User: The target is UPF0342 protein BT9727_0768 from Bacillus thuringiensis subsp. konkukian.

Target sequence: MTKNIHDVAYELQKAIAENDDFKTLKESYAAVQADAASKNLFDEFRTMQLSLQQKMMQGQEITEEDNQQAQEVVVRIQQDAKITKLMETEQRLNVVIGDVNKIIMKPLEELYSAQQQA

Starting antibody Fv: VH: EVQLLESGGGLVQPGGSLRLSCAASGFDLSLYYMSWVRQAPGKGLEWVSSIWVYLGSTYYADSVKGRFTISRDNSKNTLYLQMNSLRAEDTAVYYCARDGVLEGKVLIGLGVWGQGTTVTVSS VL: QAVLTQPASLSASPGASASLTCTLRSGINVGKKSIYWYQQKPGSPPQYLLRYSSESDKQQGSGVPSRFSGSKDASANAGILLISGLQSEDEADYYCMIRHKMSFVFGGGTKLTVL

Predicted structure:
């Protein structure tokens, strides 16, 4: 009795969409998007994080100006209750997704582990 | 006060696993580039792994890639290092350290360190 | 070839100065890097001392005495930690560090003995 792997994957997708952490994430995201000040600040924070990561990956030194700009954004993020709630819910869902991914990958990990131990 | 406290070290046989924890207090872990650095007995410091906590991007030293996984639980303000397929050369004190890049002091580098937790891999 | 090279040991007398070098391998220009310095005493974690990039771009760690200072020797491709007015509590291991893309690279460390 062989299950269709894609049918099972769609059942997993449905379970994720019904997950309480996902529902909380949707609510938190909507709250940020509905408040222009919070939305703009969150966009600024994401842009700053990606820009710094890109700069470091290219081997460029982070400047004192980069630090000061980042600190100004971080202080405002920490004072925004909608954004901090959103960040919390994103991270809770990431744990759930990470656990699911570990389960999916287990057969392959066990195969390669058995070969290494032999 | 900004503090990092590692735990979860111990004695383990080669091929075994351990999970280290780093409890952060006085700051929001999710806003930082966080690192694990280890020190073998009588040896120098070796960078192990780092994470952009918010972005989720992870980086590993070649010596641990594929065996170690850095992660976090922001609801507990805690960083983790899952260490699998442990080898004798993984024996070390493991430190958790915070980069200042996002607190406006990248210039400190690894400026906040925990006290370390000891991992011994021995048959 | 090691990315950062430090002499294994150095001895100096109380009240004298010690000059600790951190040499970058060829292909990495000391002029383009911030050099971070750490002190570690037995049984303790490393502690941040200072960062040096240039005279206009440097930073002293909180509570670190002014007798600790950084510089560079461009001809040797090296960062330098200068400790003047040596005291017995300066006896420790000293590490240099650089950022190298998303990683951190440490020197092998120098054991400073104050005789």
């Amino acid at each position: 009795m062989t299950k269709n792997i894609h049918d099972v994957a769609y059942e997993l997708q449905k379970a994720i969409a019904e997950n309480d952490d996902f529902k909380t994430l949707k609510e938190s995201y909507a709250a940020v998007q509905a408040d222009a000040a919070s939305k703009n600040l969150f966009d600024e924070f994401r842009t700053m994080q990606l820009s710094l990561q890109q700069k470091m990956m290219q081997g460029q030194e982070i400047t004192e100006e980069d630090n000061q700009q980042a600190q100004e954004v971080v202080v405002r993020i920490q004072q925004d209750a909608k954004i901090t709630k959103l960040m919390e819910t994103e991270q809770r869902l990431n744990v759930v997704i990470g656990d699911v991914n570990k389960i999916i990958m287990k057969p392959l990990e066990e195969l390669y582990s058995a070969q290494q131990q032999a | 006060e900004v503090q990092l406290l590692e735990s979860g070290g111990g004695l383990v046989q080669p091929g075994g696993s351990l999970r280290l924890s780093c409890a952060a207090s006085g700051f929001d872990l999710s806003l930082y580039y966080m690192s694990w650095v280890r020190q073998a007995p009588g040896k120098g410091l070796e960078w192990v792994s780092s994470i952009w906590v918010y972005l989720g991007s992870t980086y590993y030293a070649d010596s641990v890639k594929g065996r170690f996984t850095i992660s976090r639980d922001n609801s507990k303000n805690t960083l983790y290092l899952q260490m699998n397929s442990l080898r004798a050369e993984d024996t070390a004190v493991y430190y958790c350290a915070r980069d200042g890049v996002l607190e406006g002091k990248v210039l400190i580098g690894l400026g906040v360190w925990g006290q370390g937790t000891t991992v011994t891999v021995s048959s | 070839q090691a990315v950062l090279t430090q002499p294994a040991s150095l001895s100096a007398s109380p009240g004298a100065s010690a000059s600790l070098t951190c040499t970058l391998r060829s292909g990495i220009n000391v002029g383009k890097k911030s050099i971070y310095w750490y002190q570690q005493k037995p049984g303790s974690p490393p502690q941040y001392l200072l960062r040096y990039s240039s005279e206009s771009d440097k930073q002293q760690g909180s509570g670190v005495p002014s007798r600790f200072s950084g510089s560079k020797d461009a001809s040797a491709n090296a960062g330098i930690l200068l400790i003047s007015g040596l005291q017995s509590e300066d006896e420790a291991d000293y590490y240099c560090m650089i950022r190298h893309k998303m990683s951190f690279v440490f020197g092998g460390g120098t054991k400073l003995t104050v005789l």

Expert: All structures and binding effects here are computed estimates that experiments would have to confirm.

User: Numbering sequentially along the heavy (H:) and light (L:) chains, the first round swaps H:Gly104 to Glu and H:Val106 to Ile. Is that likely to hurt the interaction?

Expert: No, the predicted interaction stays about the same. Both sit in CDR-H3. H:Glu104 only brushes target Asn67 and Gln71, much as glycine does. H:Ile106 keeps valine's packing against target Asn67 and adds a backbone hydrogen bond to it, without evident benefit. The starting sequence remains the working design.

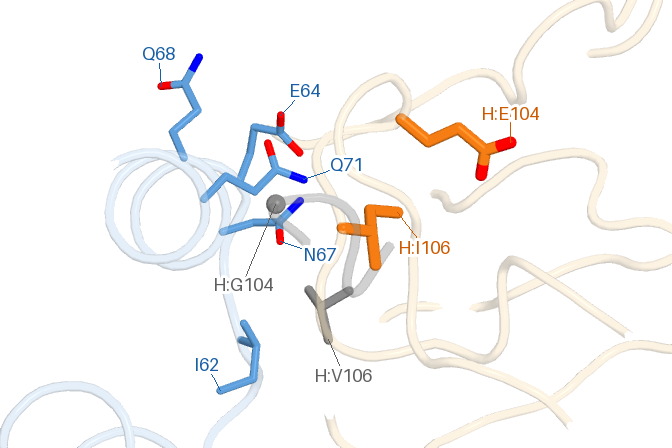
H:Gly104 to Glu and H:Val106 to Ile near target Asn67, Gln68 and Gln71, with old side chains gray, new ones orange and target residues blue. In every panel, a dashed line is a polar contact in that particular model; some don't hold up in repeat predictions, and the text doesn't count them.

User: What consequence do H:Ser30 to Leu and H:Ile108 to Phe have for binding?

Expert: Predicted binding becomes stronger. In CDR-H1, H:Ser30 hardly reaches target Met87, whereas leucine rests against Met87 and Gln91. In CDR-H3, H:Ile108 has no lasting contact, while phenylalanine meets target Leu52 and Ile62. Both plausibly bury more nonpolar surface, though their contributions cannot be separated. Both enter the working design.

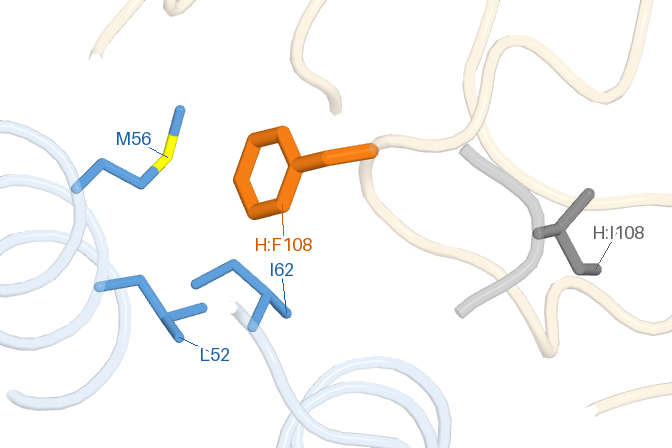
H:Ile108 to Phe near target Leu52, Met56 and Ile62, with the old binder laid onto the new pose.

User: What is the expected outcome of H:Phe108 to Leu?

Expert: Probably unchanged binding. Leucine keeps target Ile62 but loses Leu52, while nearby H:Val101 picks up target Met48 and Val74. Packing elsewhere in the loop may compensate for the missing ring. The working design keeps phenylalanine.

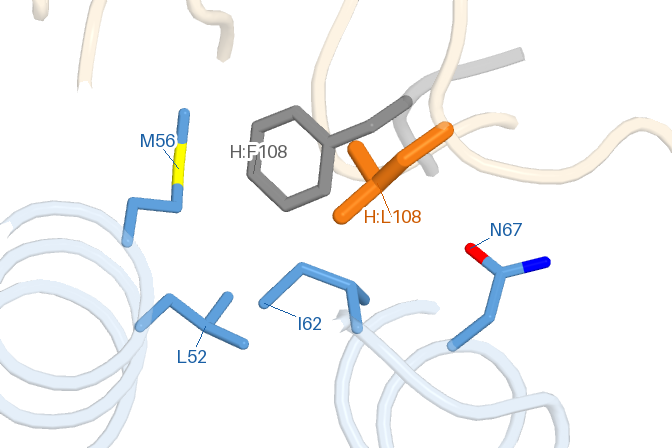
H:Phe108 to Leu beside target Leu52, Met56, Ile62 and Asn67.

User: Assess whether H:Leu107 to Ser is likely to gain or lose affinity.

Expert: It is predicted to lose affinity. This CDR-H3 leucine lies against target Asn67 and forms a backbone hydrogen bond with it; serine only grazes that residue. The larger side chain may hold the loop where the bond can form, and new contacts from its neighbours apparently fall short of replacing it. Leucine stays.

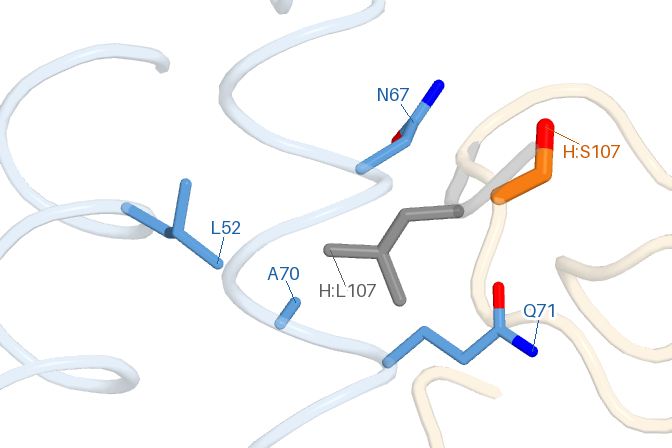
H:Leu107 to Ser beside target Leu52, Asn67, Ala70 and Gln71.

User: Does pairing H:Val53 to Ala with H:Lys105 to Glu sacrifice binding strength?

Expert: No, modelled strength is preserved. H:Val53 in CDR-H2 has no stable target contact, and alanine just skims target Gln91. H:Lys105 in CDR-H3 brushes target Glu64, Asn67 and Gln71, and glutamate brushes only Gln71. Such marginal contact may explain why even a charge reversal is tolerated. Neither swap is kept.

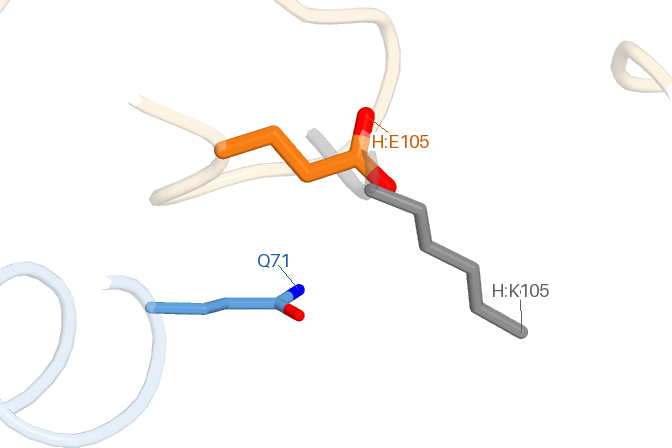
H:Lys105 to Glu near target Gln71, with the old binder overlaid on the new pose.

User: Is L:Arg99 to Tyr likely to hurt the interaction?

Expert: Yes, it is predicted to hurt. This CDR-L3 arginine leans on target Met56, hydrogen-bonds to the Gln60 backbone and forms a salt bridge with Glu61. With tyrosine the pose shifts: the new residue lies along target Ile62, Thr63 and Glu64 and hydrogen-bonds to Asn67 and the Ile62 backbone, while H:Leu30 and H:Leu31 lose hydrophobic contacts. Arginine seems to help set the binder's orientation, and it stays.

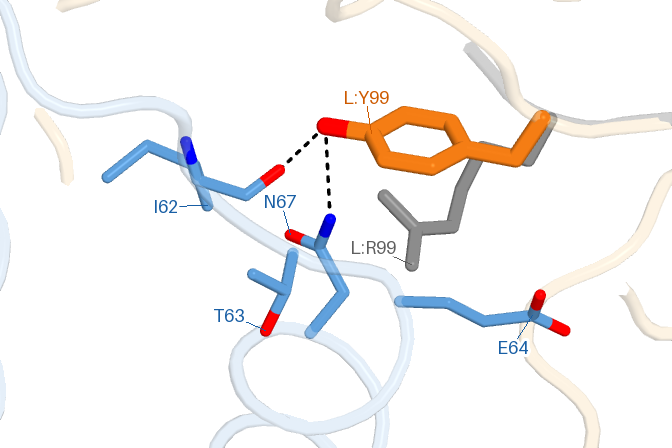
L:Arg99 to Tyr near target Ile62, Thr63, Glu64 and Asn67, with the old binder laid onto the new pose.

User: What does H:Leu31 to Tyr do to binding?

Expert: Computed binding becomes stronger. The CDR-H1 leucine sits among target Phe45, Val74, Gln78 and Met87. Tyrosine keeps those partners and also reaches Ile77, suggesting that an aromatic ring fills this largely hydrophobic helical patch better. Nearby, H:Trp52 gains a hydrogen bond to target Gln49, while H:Tyr54 loses its bond to Glu90. Tyrosine joins the working design.

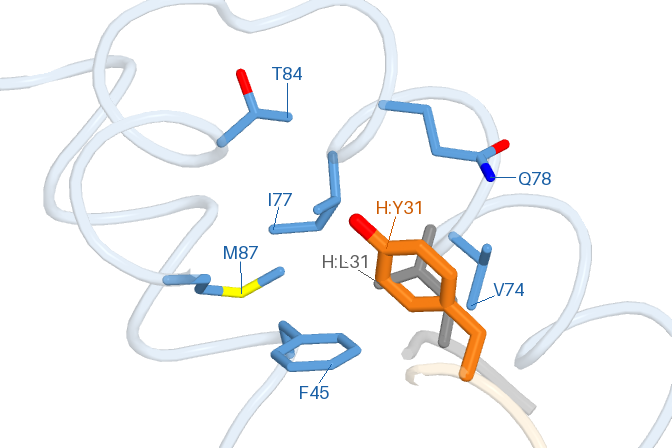
H:Leu31 to Tyr among target Phe45, Val74, Ile77, Gln78 and Met87.

User: What outcome is expected from H:Tyr31 to Ile together with H:Val101 to Leu?

Expert: Probably diminished binding. H:Ile31 retains target Phe45, Val74 and Gln78 but gives up Ile77 and Met87. At H:101 in CDR-H3, neither residue touches the target consistently. Underfilling the helical patch is a plausible cause, although this pair alone cannot establish it. Both swaps are dropped.

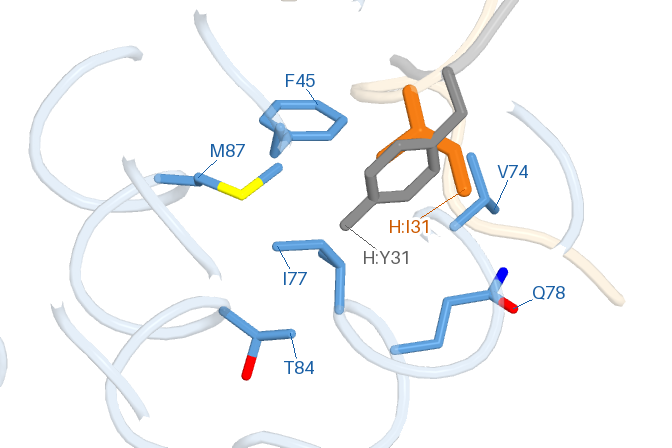
H:Tyr31 to Ile among target Phe45, Val74, Ile77, Gln78 and Met87.

User: Assess whether H:Val101 to Leu alone gains or loses affinity.

Expert: Likely neither; predicted affinity holds. Unlike valine, leucine here settles against target Met56 and Ile62, but H:Leu107 loses its packing on target Asn67, so gains and losses may cancel. This points to H:Tyr31 to Ile as the likelier cause of the previous round's decline. Valine stays.

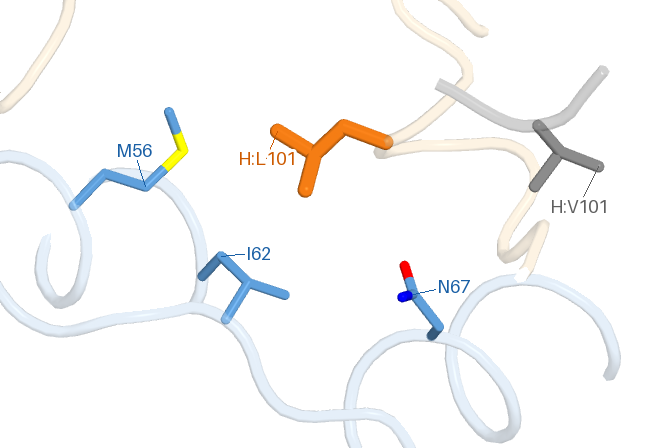
H:Val101 to Leu near target Met56, Ile62 and Asn67, with the old binder overlaid on the new pose.

User: Do H:Tyr31 to Phe and H:Gly104 to Glu sacrifice binding strength?

Expert: No, predicted strength is preserved. Phenylalanine covers the same target residues as tyrosine. H:Glu104 makes backbone hydrogen bonds to target Asn67 and Gln71, which glycine only skirts, yet the pair brings no net benefit. The working design is unchanged.

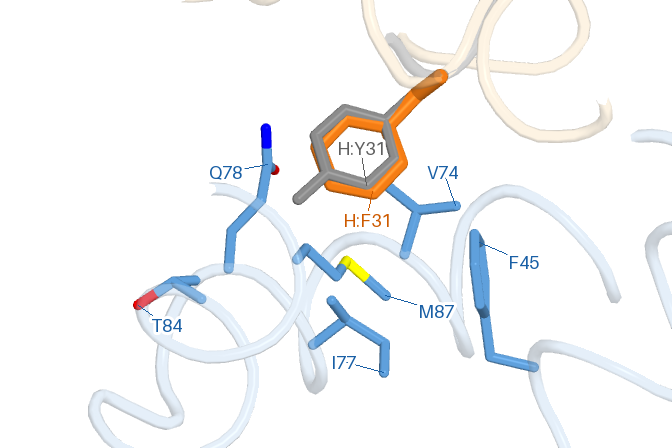
H:Tyr31 to Phe beside target Phe45, Val74, Ile77, Gln78 and Met87.

User: Is H:Tyr31 to Phe by itself likely to hurt?

Expert: No, the modelled interaction stays about the same. Either ring contacts target Phe45, Val74, Ile77, Gln78 and Met87. Set beside the leucine and isoleucine variants, this suggests that the ring matters and the hydroxyl is dispensable. The working design retains tyrosine.

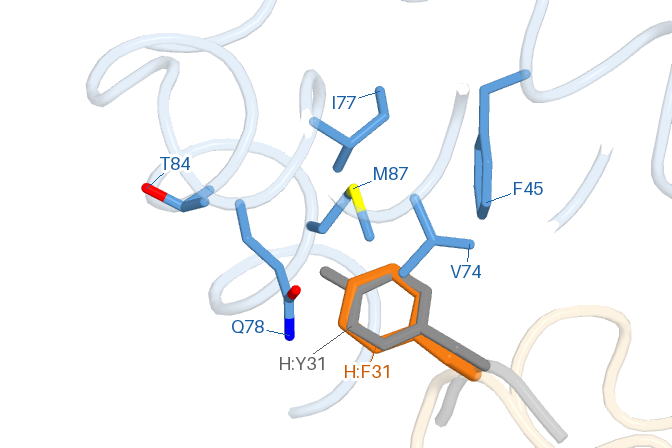
H:Tyr31 to Phe with target Phe45, Val74, Ile77, Gln78, Thr84 and Met87.

User: What consequence do H:Tyr59 to Leu and L:Arg51 to Asp have?

Expert: Predicted binding becomes far weaker. Beforehand, H:Tyr59 in CDR-H2 hydrogen-bonds to target Gln53, and framework residue L:Arg51 forms a salt bridge with target Glu64. The variant cannot be placed reliably on the target, so its contacts are unknown. Leucine's side chain cannot hydrogen-bond, and aspartate could repel Glu64, but either swap or both could be responsible. Neither is kept.

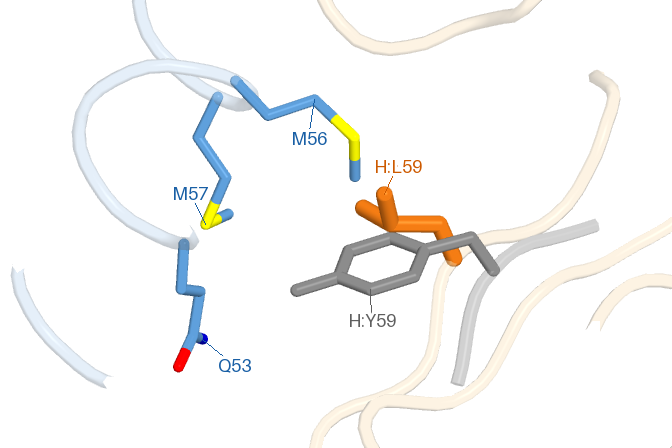
H:Tyr59 to Leu with target Gln53, Met56 and Met57.

User: What is the expected outcome of L:Ser34 to Arg?

Expert: Probably improved binding. The CDR-L1 serine hydrogen-bonds to target Glu61. Arginine lies against Glu61, forms a salt bridge with it and hydrogen-bonds to the Ile62 backbone, although L:Lys33 loses its own bridge to Glu61. A long, positive side chain with several hydrogen-bond donors seems well suited to this acidic loop. Arginine enters the working design.

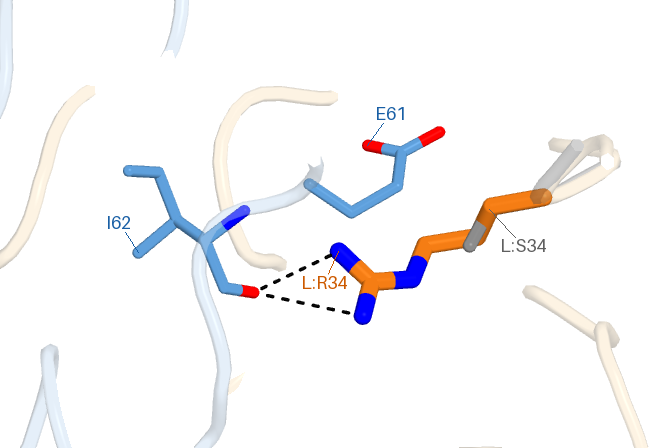
L:Ser34 to Arg near target Glu61 and Ile62, with the old binder laid onto the new pose.

User: Assess whether H:Leu102 to Asn is likely to gain or lose affinity.

Expert: Likely neither; computed affinity holds. This CDR-H3 leucine touches target Gln71 and Val74, and asparagine keeps only Val74. Tolerance of a polar replacement suggests that hydrophobic burial here contributes little. Leucine remains.

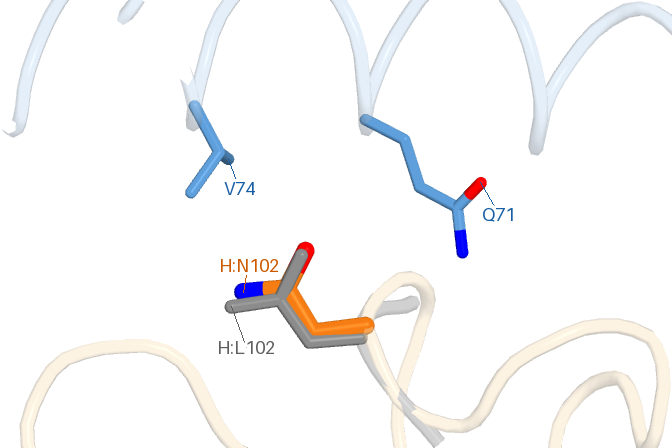
H:Leu102 to Asn beside target Gln71 and Val74.

User: Does L:Arg34 to Lys sacrifice binding strength?

Expert: Yes, predicted strength drops. Lysine keeps the hydrogen bond to the target Ile62 backbone but loses both the packing and the salt bridge with Glu61. Positive charge alone appears insufficient: arginine's broad guanidinium group may let it engage both residues at once, which neither serine nor lysine does here. Arginine stays.

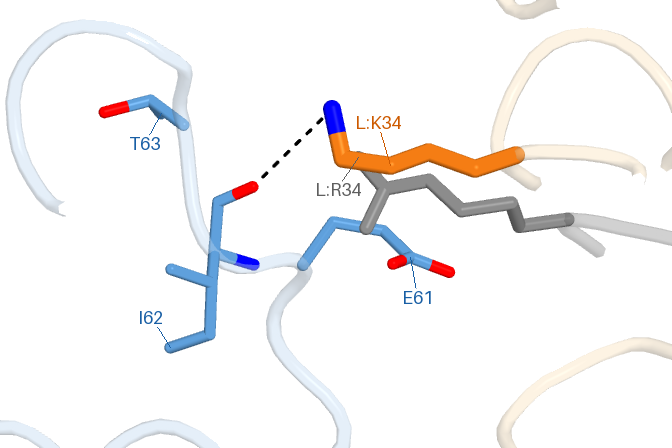
L:Arg34 to Lys beside target Glu61, Ile62 and Thr63.

User: Are H:Tyr54 to Trp and H:Leu55 to Ser likely to hurt the interaction?

Expert: Yes, they are predicted to hurt it badly. In CDR-H2, H:Tyr54 rests on target Phe45, Arg46, Gln49 and Met87 and hydrogen-bonds to Glu90. Tryptophan loses Arg46 and Glu90 while adding a bond to Gln49. H:Leu55 covers target Gln49, Leu50 and Gln53, whereas serine offers only a hydrogen bond to Gln49. H:Tyr31 also parts from target Phe45. The bulkier ring, the lost leucine packing or both may spoil the fit. Neither swap is kept.

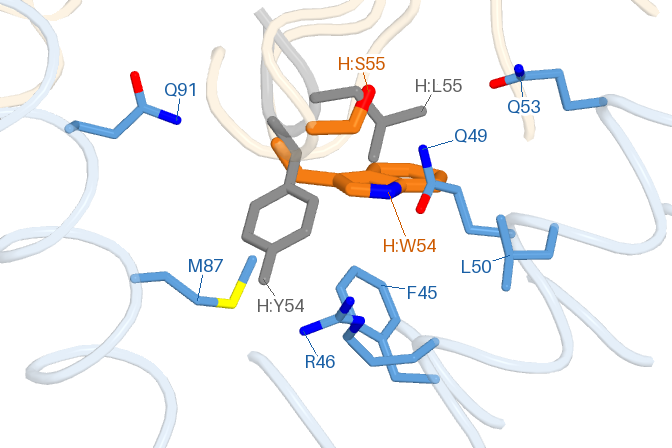
H:Tyr54 to Trp and H:Leu55 to Ser among target Phe45, Arg46, Gln49, Leu50, Gln53 and Met87.

User: What consequence does combining H:Tyr31 to Phe with H:Val101 to Leu have?

Expert: Essentially none; predicted binding is unchanged. Phenylalanine again preserves the ring's contacts. In this background, valine and leucine at H:101 both touch target Ala70 and make a backbone hydrogen bond to Asn67. The result agrees with each swap's neutral showing alone, and the working design stands.

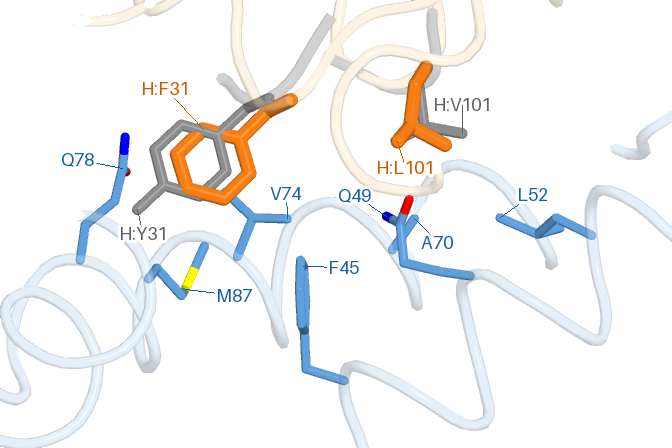
H:Tyr31 to Phe and H:Val101 to Leu near target Phe45, Ala70, Val74, Gln78 and Met87.

User: Which design is best overall, and what does this target want from a binder?

Expert: The best carries H:Ser30 to Leu, H:Leu31 to Tyr, H:Ile108 to Phe and L:Ser34 to Arg, and its predicted binding is far better than the starting design's.

Its sequence: VH: EVQLLESGGGLVQPGGSLRLSCAASGFDLLYYYMSWVRQAPGKGLEWVSSIWVYLGSTYYADSVKGRFTISRDNSKNTLYLQMNSLRAEDTAVYYCARDGVLEGKVLFGLGVWGQGTTVTVSS VL: QAVLTQPASLSASPGASASLTCTLRSGINVGKKRIYWYQQKPGSPPQYLLRYSSESDKQQGSGVPSRFSGSKDASANAGILLISGLQSEDEADYYCMIRHKMSFVFGGGTKLTVL

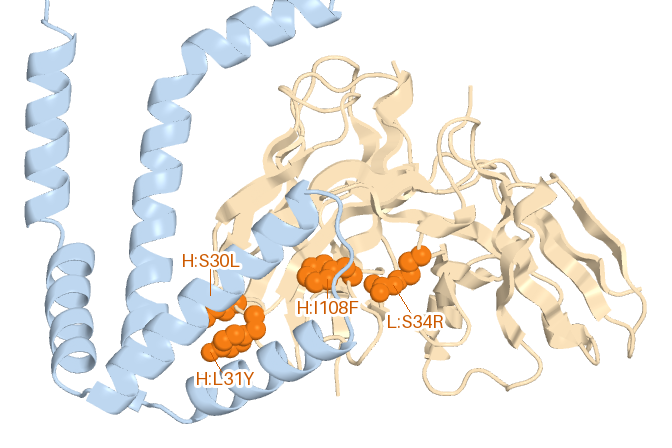
The whole final complex, with the target pale blue, the binder pale orange and side chains that differ from the start as orange spheres.

On the target's helices, the predictions favor an aromatic ring at H:31, either Tyr or Phe, against Phe45, Val74, Ile77 and Met87. They favor H:Leu30 and H:Phe108 as a pair, with leucine also acceptable at H:108. H:Tyr54 and H:Leu55 are best kept together around target Gln49, as is H:Leu107 against target Asn67.

Along the target's acidic stretch, they favor arginines: L:Arg34 and L:Arg99 at Glu61, and probably L:Arg51 at Glu64, though its role is not separated from that of H:Tyr59 at target Gln53.

They argue against smaller aliphatic residues at H:31, serine at H:107, lysine at L:34 and tyrosine at L:99, and most strongly against H:Trp54 with H:Ser55, or H:Leu59 with L:Asp51. The swaps tried at H:53, H:101, H:102 and H:104 to H:106 appear to make little difference, even where they add a contact.